The target is a bacterial response regulatory domain, a fold familiar from two-component signalling. Its site combines a largely nonpolar helix face with neighbouring loops and the start of another helix.

Target sequence: MSAPTILVTDDDEAIREVVQMTLEIIAGWSVLTAASGAEAVEVARAHQPDAVLMDMMMPGMNGLEATAALAADETTRHIPVVLLTAKAQVDDAPGVRGVIAKPFAARELPAQMAELLGWPAP

The starting design is a 92-residue minibinder: SNEGLTEGEKEELIRRIRRLYREMMRIIEDIRRIGGLTENEAHFVDLAEDFLAQVMIDADENVIGSLRAVLEAAERLKELLERLREKKRREQ

In silico complex, binder last:
Amino acid sequence: MSAPTILVTDDDEAIREVVQMTLEIIAGWSVLTAASGAEAVEVARAHQPDAVLMDMMMPGMNGLEATAALAADETTRHIPVVLLTAKAQVDDAPGVRGVIAKPFAARELPAQMAELLGWPAP
Amino acid sequence: SNEGLTEGEKEELIRRIRRLYREMMRIIEDIRRIGGLTENEAHFVDLAEDFLAQVMIDADENVIGSLRAVLEAAERLKELLERLREKKRREQ
């Protein structure tokens, strides 16, 4: 049984690295990274991750725009997206599986993702 | 299990991890005392603190991975502390 692969997208390098380490060390998951919404779309098409963890606020293509692009593409529309956002409101955009509010606790992140994705608890 | 480690090696690495953890908590305290963090910097510090605390709970189950994780978080926290100290110096 192989570990799922998560694409972590955040334009802040330090946050992206801590989130990657959190999912790899605490959950035992495989992680790919992207520094922008556009890169996330490219990586998802090429590598077919099992899910995307997508930061909402990024320059250029924001998280909602990237999610919409994934949902519009036949090759990636099956990939669930979990958004990271500071906003209190939940967005029901196509392709969004769920939302995790900022600020979030690193130790809780894998369990929150697993619950939203319907995966076994890590 | 901790691939290829003797019990003595495991214990030594755990002691090193604990020392690094204590150092990182002091660095986080210094960062917060200086202040002036951007929203992303404050978020990173909170994430790093929580991540490090969780690593300490499970360190003995994956000692090599835990050490690597603590060292990587340490590098980022030290860089942030240095940036804050330099920024404060320039504001004087």
């Amino acid at each position: 049984m192989s570990a799922p692969t998560i694409l972590v997208t955040d334009d802040d390098e330090a946050i992206r690295e801590v989130v990657q380490m959190t999912l790899e060390i605490i959950a035992g998951w495989s992680v790919l990274t992207a520094a922008s919404g556009a890169e996330a779309v490219e990586v998802a098409r090429a590598h077919q991750p099992d899910a995307v963890l997508m930061d909402m606020m990024m320059p250029g293509m924001n998280g909602l725009e990237a999610t919409a692009a994934l949902a519009a593409d036949e090759t990636t529309r099956h990939i669930p997206v979990v958004l990271l956002t500071a906003k209190a409101q939940v967005d029901d955009a196509p392709g969004v599986r769920g939302v995790i509010a900022k600020p979030f606790a690193a130790r809780e992140l894998p369990a929150q993702m697993a619950e939203l994705l319907g995966w076994p608890a890590p | 299990s901790n691939e290829g480690l003797t019990e003595g090696e495991k214990e030594e690495l755990i002691r090193r991890i604990r020392r690094l953890y204590r150092e990182m908590m002091r660095i986080i305290e210094d960062i917060r005392r200086i202040g002036g963090l951007t929203e992303n910097e404050a978020h990173f510090v909170d994430l790093a603190e929580d991540f490090l605390a969780q690593v300490m709970i499970d360190a003995d189950e994956n000692v090599i991975g835990s050490l690597r994780a603590v060292l990587e978080a340490a590098e980022r926290l030290k860089e942030l502390l240095e940036r804050l100290r330099e920024k404060k110096r320039r504001e004087q």

On the target, Ile15, Val18, Met21, Ile25, Ile26 and Phe104 form a hydrophobic surface, bordered by acidic Asp12, Glu13 and Glu17 and by basic Lys102 and Arg107. The binder faces it with helices 2 and 3. Each step mutates the template, meaning the best design so far. All structures and outcomes here are computed from predicted interfaces, not measured.

Q: What happens with Asn40→Val, in the binder's helix 2?

A: The design ranks far worse. Asn40 hydrogen-bonds to target Asp12 and rests against Ile15, whereas the valine variant cannot be placed reliably on the target. Valine is nonpolar and branches close to the backbone, and either feature may be unwelcome here.

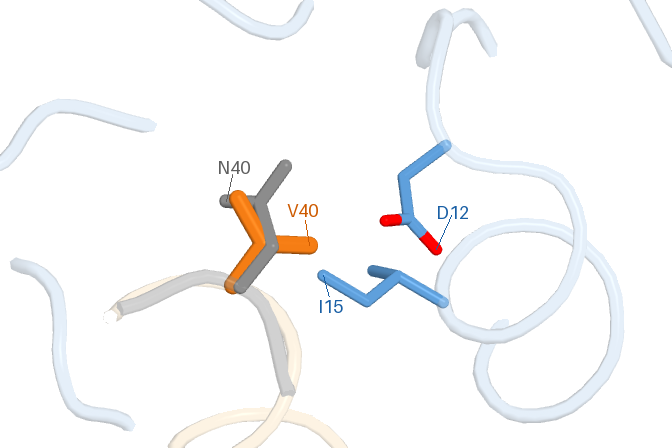
Asn40→Val is laid onto the template's pose, with the old side chain gray, the new one orange, and target Asp12 and Ile15 blue. Throughout, dashed lines are the polar contacts of just the one model drawn; the description keeps to bonds found in a majority of the models.

Q: How does Asp58→Arg in helix 2 fare alongside Lys78→Arg in helix 3?

A: The pair is superior by the score and becomes the template. Asp58 has no lasting partner, but the longer arginine reaches target Ile26. Position 78 makes no stable contact either way. Elsewhere, binder His43, Phe51 and Arg76 pick up target Pro103, Val18 and Ala14, respectively, while Asp50 loses Ala105. The contacts point to Arg58, but neither mutation is tested alone.

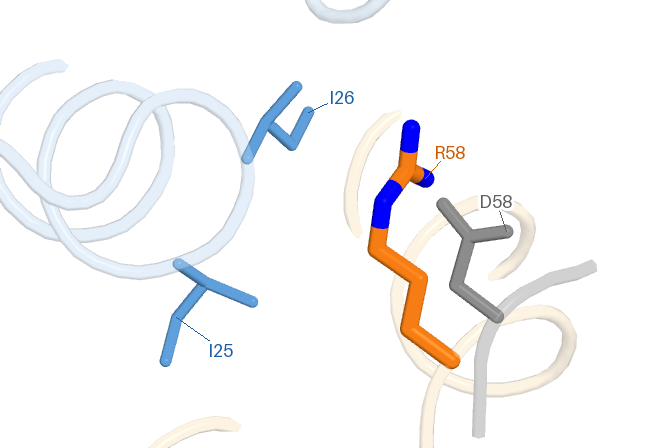
Asp58→Arg appears beside target Ile25 and Ile26.

Q: What about Leu47→Phe with Gln54→Glu, both in helix 2?

A: The modelled interface deteriorates sharply. In the template, Leu47 nestles against target Phe104 and Ala106, and Gln54 against Ile26 and Arg107. The variant finds no dependable binding mode. A rigid ring might crowd the leucine's space, though this step cannot separate that from the added charge.

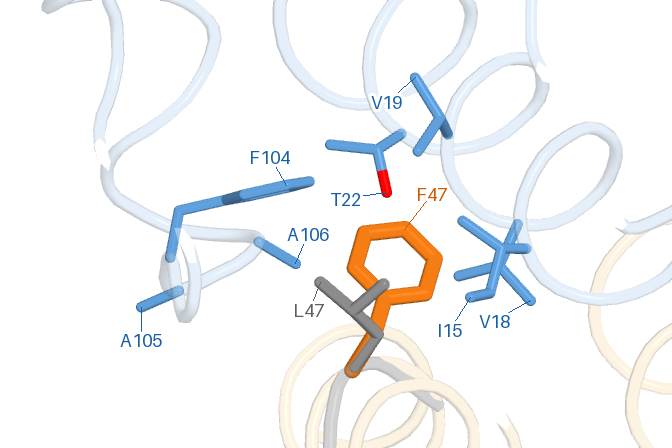
Leu47→Phe is overlaid on the template's pose among target Val18, Val19, Thr22, Phe104 and Ala106.

Q: Suppose Val55→Tyr in helix 2 accompanies Arg76→Ile in helix 3?

A: This is predicted to be very damaging. Val55 only grazes target Ile25, while Arg76 forms salt bridges with target Glu13 and Glu17. Isoleucine cannot pair with those acids, and tyrosine adds bulk. Either could explain why no convincing complex emerges.

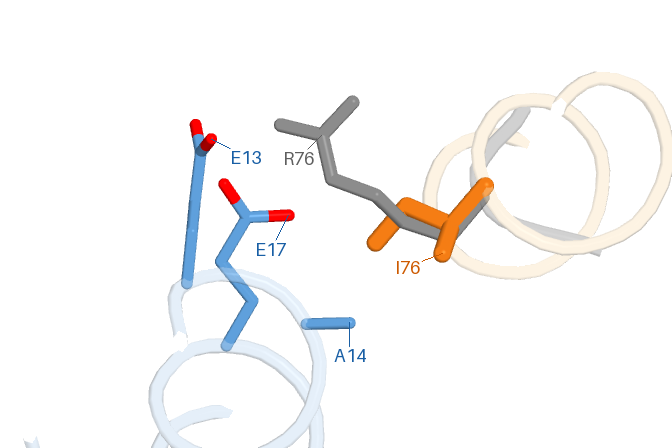
Arg76→Ile is set on the template's pose near target Glu13, Ala14 and Glu17.

Q: Where do Phe44→Tyr and Leu47→Thr, a turn apart in helix 2, leave the design?

A: It ranks far worse. Phe44 covers target Ala14 and Val18, and Leu47 meets Phe104 and Ala106, but the variant's placement is uncertain. Both mutations bring a hydroxyl to a nonpolar surface, where burial without a hydrogen-bond partner is probably costly.

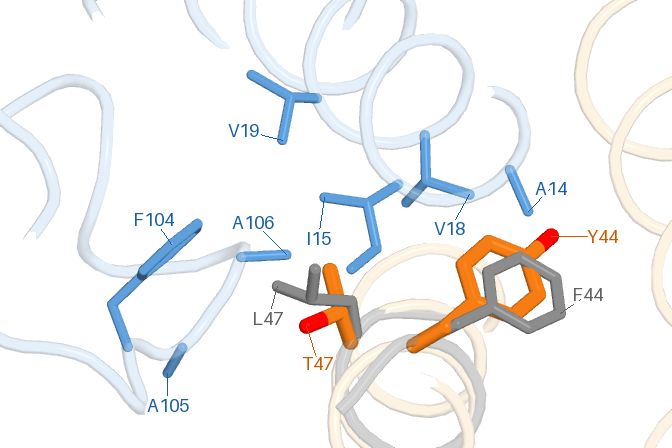
Phe44→Tyr and Leu47→Thr are superimposed on the template's pose by target Ala14, Val18, Phe104 and Ala106.

Q: What follows from His43→Asp and Gln54→Met on the same helix?

A: The result is inferior by the score. His43 lies against target Ile15, Pro103 and Phe104, whereas aspartate merely brushes Ile15 and Lys102. Met54 retains the glutamine's partners, so the lost packing at binder position 43 is the likelier cause.

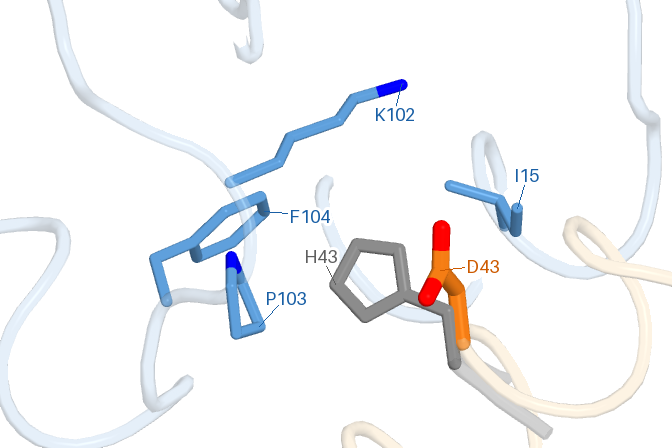
His43→Asp is shown with target Ile15, Lys102, Pro103 and Phe104.

Q: How does the design respond to Asp50→Ala, midway along helix 2?

A: Its modelled interface deteriorates greatly. Asp50 hydrogen-bonds to the backbone of target Ala106 and Arg107 and forms a salt bridge with Arg107. A carboxylate suits the exposed backbone amides where a helix begins. Alanine offers none of this, plausibly why the variant has no well-defined position on the target.

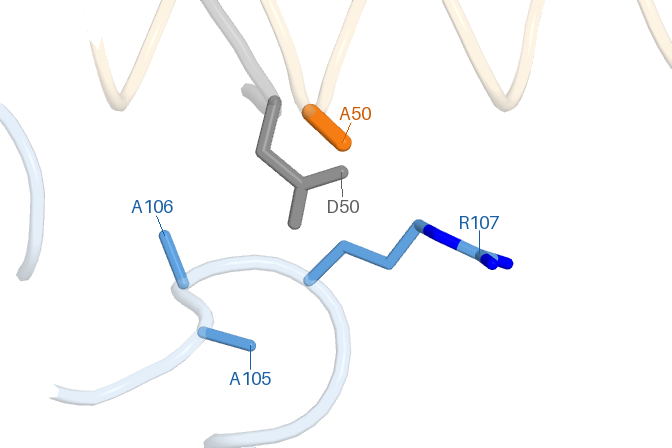
Asp50→Ala is drawn with target Ala105, Ala106 and Arg107.

Q: What does His43→Phe do in helix 2?

A: The modelled interface improves, and this becomes the template. Phe43 keeps the histidine's contacts with target Ile15, Pro103 and Phe104 and adds Lys102, while binder Leu47 gains target Val18. The larger, less polar ring seems a better cover for this mostly hydrocarbon patch.

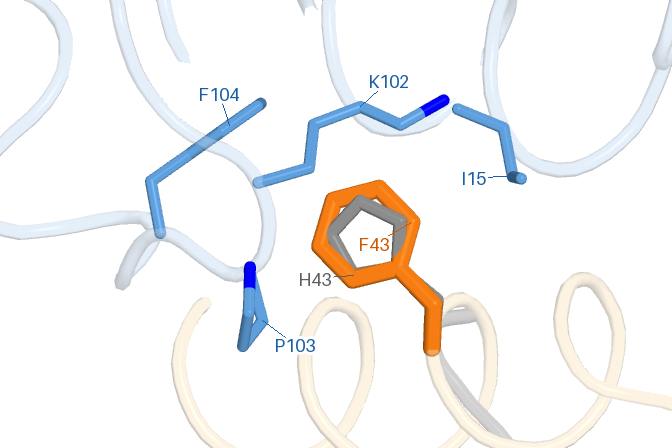
His43→Phe sits among target Ile15, Lys102, Pro103 and Phe104.

Q: And Ile28→Arg in helix 1, together with Phe43→Asp?

A: The combination is far inferior by the score. Neither residue at position 28 engages the target steadily. Asp43 loses target Phe104 and only skims Ile15, Lys102 and Pro103. A short, charged side chain again looks ill suited here, although Arg28 might also disturb the binder's own fold.

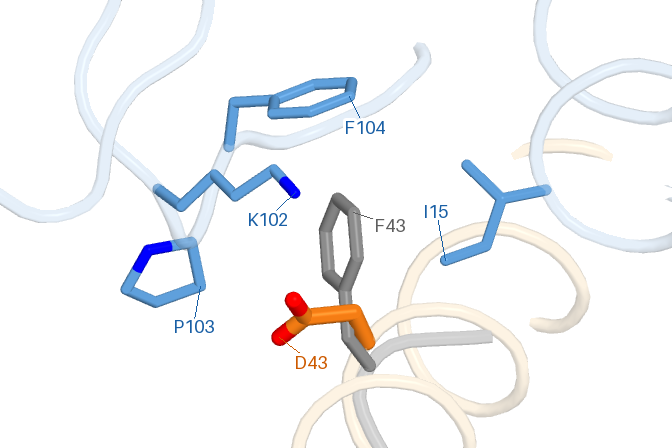
Phe43→Asp is seen against target Ile15, Lys102, Pro103 and Phe104.

Q: What comes of Asn40→Ile in helix 2?

A: It is predicted to be strongly damaging, with no trustworthy arrangement of the two chains. In this template Asn40 simply touches target Ile15, so losing a hydrogen bond to Asp12 cannot readily explain the result. Like valine, isoleucine is nonpolar and branched near the backbone, which may fit this edge of the site poorly.

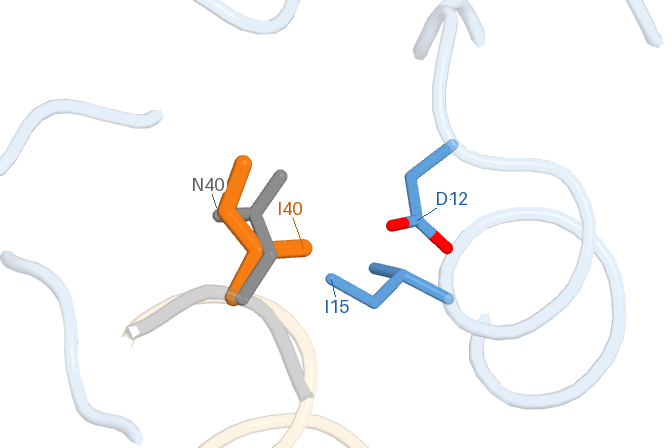
Asn40→Ile is laid over the template's pose beside target Asp12 and Ile15.

Q: How does Gln54→Glu fare by itself?

A: It is predicted to be tolerated, ranking about the same, and the template keeps Gln54. Both side chains lie along target Ile26 and Arg107. Their similar shapes apparently serve equally well, and the new charge forms no salt bridge.

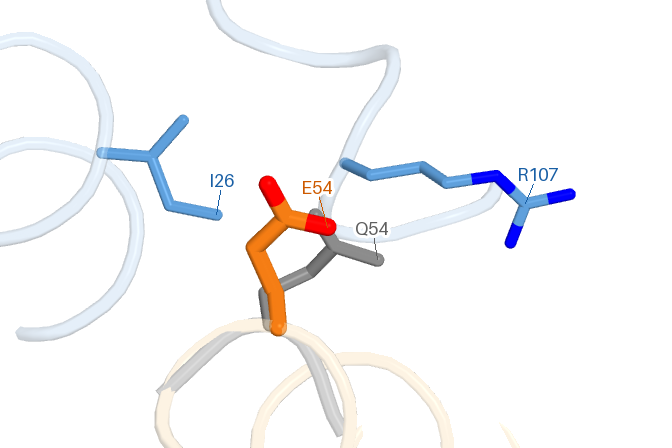
Gln54→Glu appears with target Ile26 and Arg107.

Q: What if Asp50→Tyr in helix 2 is combined with Arg76→Gln in helix 3?

A: The variant ranks far worse and has no reliable docking geometry. Tyrosine removes the carboxylate that holds target Arg107 and the adjoining backbone, while glutamine removes the charge facing target Glu13 and Glu17. Since alanine at position 50 is already very costly, losing Asp50 may be enough, and the share owed to Gln76 is unknown.

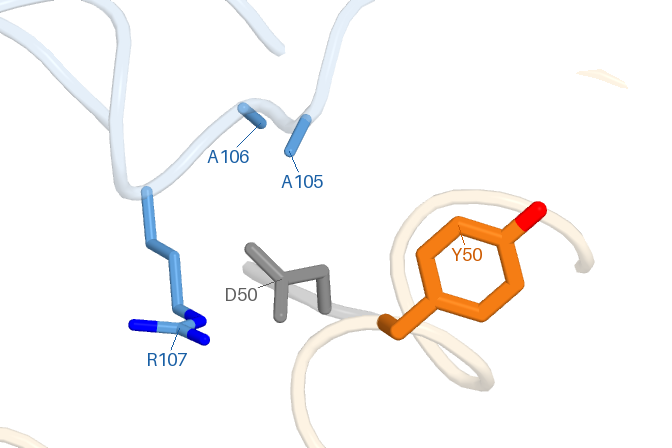
Asp50→Tyr is shown beside target Ala105, Ala106 and Arg107.

Q: How do Leu47→Tyr and Gln54→Glu compare with the template?

A: They rank worse. Tyr47 keeps target Val18, Phe104 and Ala106, adds Val19 and Ala105, and hydrogen-bonds to Thr22, while position 54 keeps its partners. However, binder Phe43 loses target Lys102, and binder Phe51 trades target Ile25 for Ala106. Because Glu54 alone is neutral, tyrosine is the likely cause, perhaps by displacing its neighbours. More contacts at one residue need not improve the whole interface.

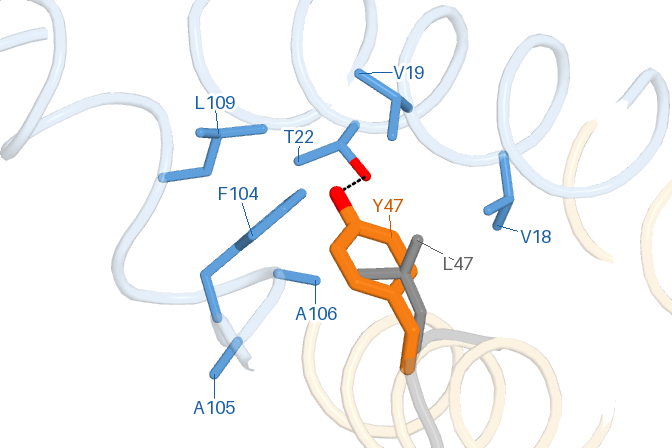
Leu47→Tyr is drawn among target Val18, Val19, Thr22, Phe104, Ala105 and Ala106.

Q: What is the effect of Ala53→Glu with Gln54→Glu, side by side in helix 2?

A: The pair is predicted to be advantageous, and both enter the template. Ala53 has no regular contact, but Glu53 forms a salt bridge with target Arg107. Glu54 stays against Ile26 and Arg107. Binder Arg58 now hydrogen-bonds to the backbone of target Ile26, and binder Val70 and Ala73 reach target Ile25 and Met21, respectively, although binder Phe51, Glu72 and Arg76 give up some packing. Given the neutral result for Glu54 alone, Glu53 probably drives the gain.

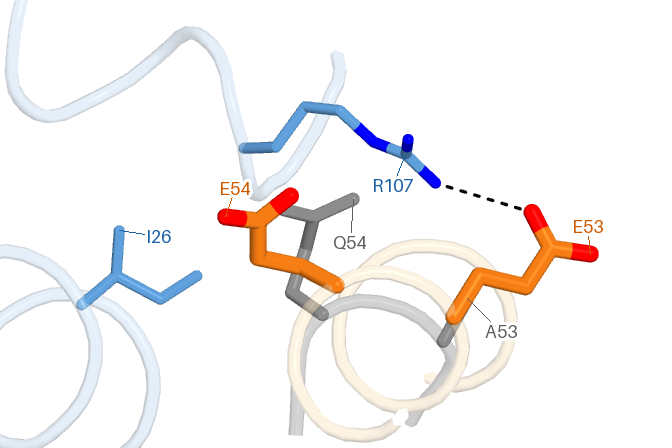
Ala53→Glu and Gln54→Glu are pictured with target Ile26 and Arg107.

Q: What does Ala48→Gly, within helix 2, bring about?

A: The modelled interface deteriorates markedly. Both residues make only glancing contact with target Val18, so the local contacts do not explain it. Elsewhere, the binder loses the Glu53 salt bridge and the Val70 and Ala73 packing, as Phe51, Glu72 and Arg76 regain their earlier contacts. Glycine may loosen the helix or alter how it sits within the binder.

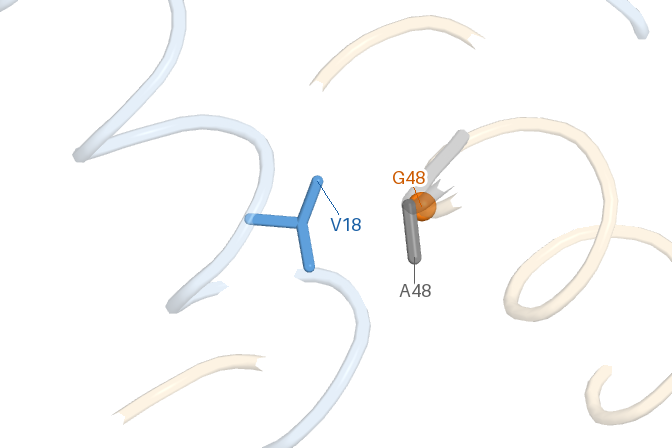
Ala48→Gly is shown next to target Val18.

Q: How about Asn40→Tyr with Asp50→Phe, both in helix 2?

A: This design is far inferior by the score, and its position on the target is unresolved. Rings replace both the small amide beside target Ile15 and the carboxylate bonded to target Ala106 and Arg107. The result fits earlier steps suggesting that both positions prefer compact polar side chains.

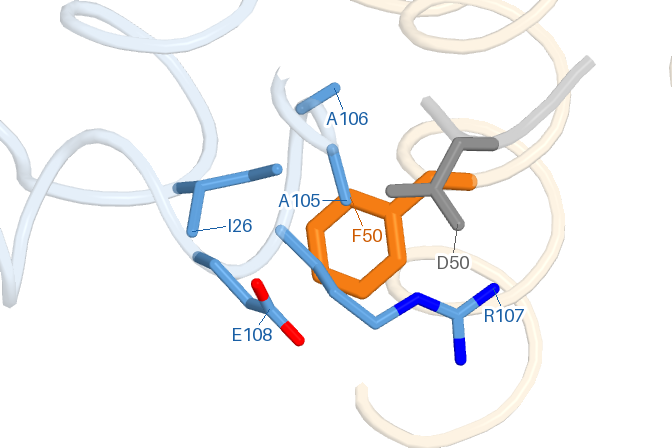
Asp50→Phe is placed on the template's pose near target Ile26, Ala105, Ala106 and Arg107.

The best design overall carries His43→Phe, Ala53→Glu, Gln54→Glu, Asp58→Arg and Lys78→Arg. It ranks far better than the start, and its interface is predicted with confidence.

Final sequence: SNEGLTEGEKEELIRRIRRLYREMMRIIEDIRRIGGLTENEAFFVDLAEDFLEEVMIRADENVIGSLRAVLEAAERLRELLERLREKKRREQ

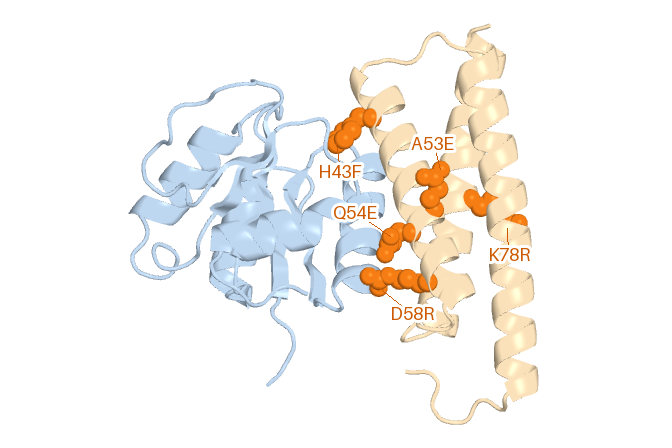
The whole final complex shows the target in pale blue, the binder in pale orange, and side chains that differ from the start as orange spheres.

Against this target, the predictions favor a helix with a nonpolar face: binder Phe43 over target Ile15 and the Lys102 to Phe104 loop, Phe44 and Leu47 around target Val18, and Phe51 along target Met21, Thr22, Ile25 and Ile26. Helix 3 extends that cover with Val70, Ala73 and Leu77.

They also favor matched polar groups at the borders. Binder Asp50 holds the backbone of target Ala106 and Arg107 and joins Glu53 in pairing with that arginine. Binder Arg76 and Arg83 meet the target's acidic patch, Arg58 reaches target Ile26, and Asn40 sits by target Ile15. Position 54 accepts glutamine or glutamate.

The predictions argue against replacing Asp50, putting branched nonpolar residues at 40, or placing glycine at 48. With less certainty, because those mutations come in pairs, they also disfavor aspartate at 43, aromatic rings or threonine at 47, and losing the positive charge at 76.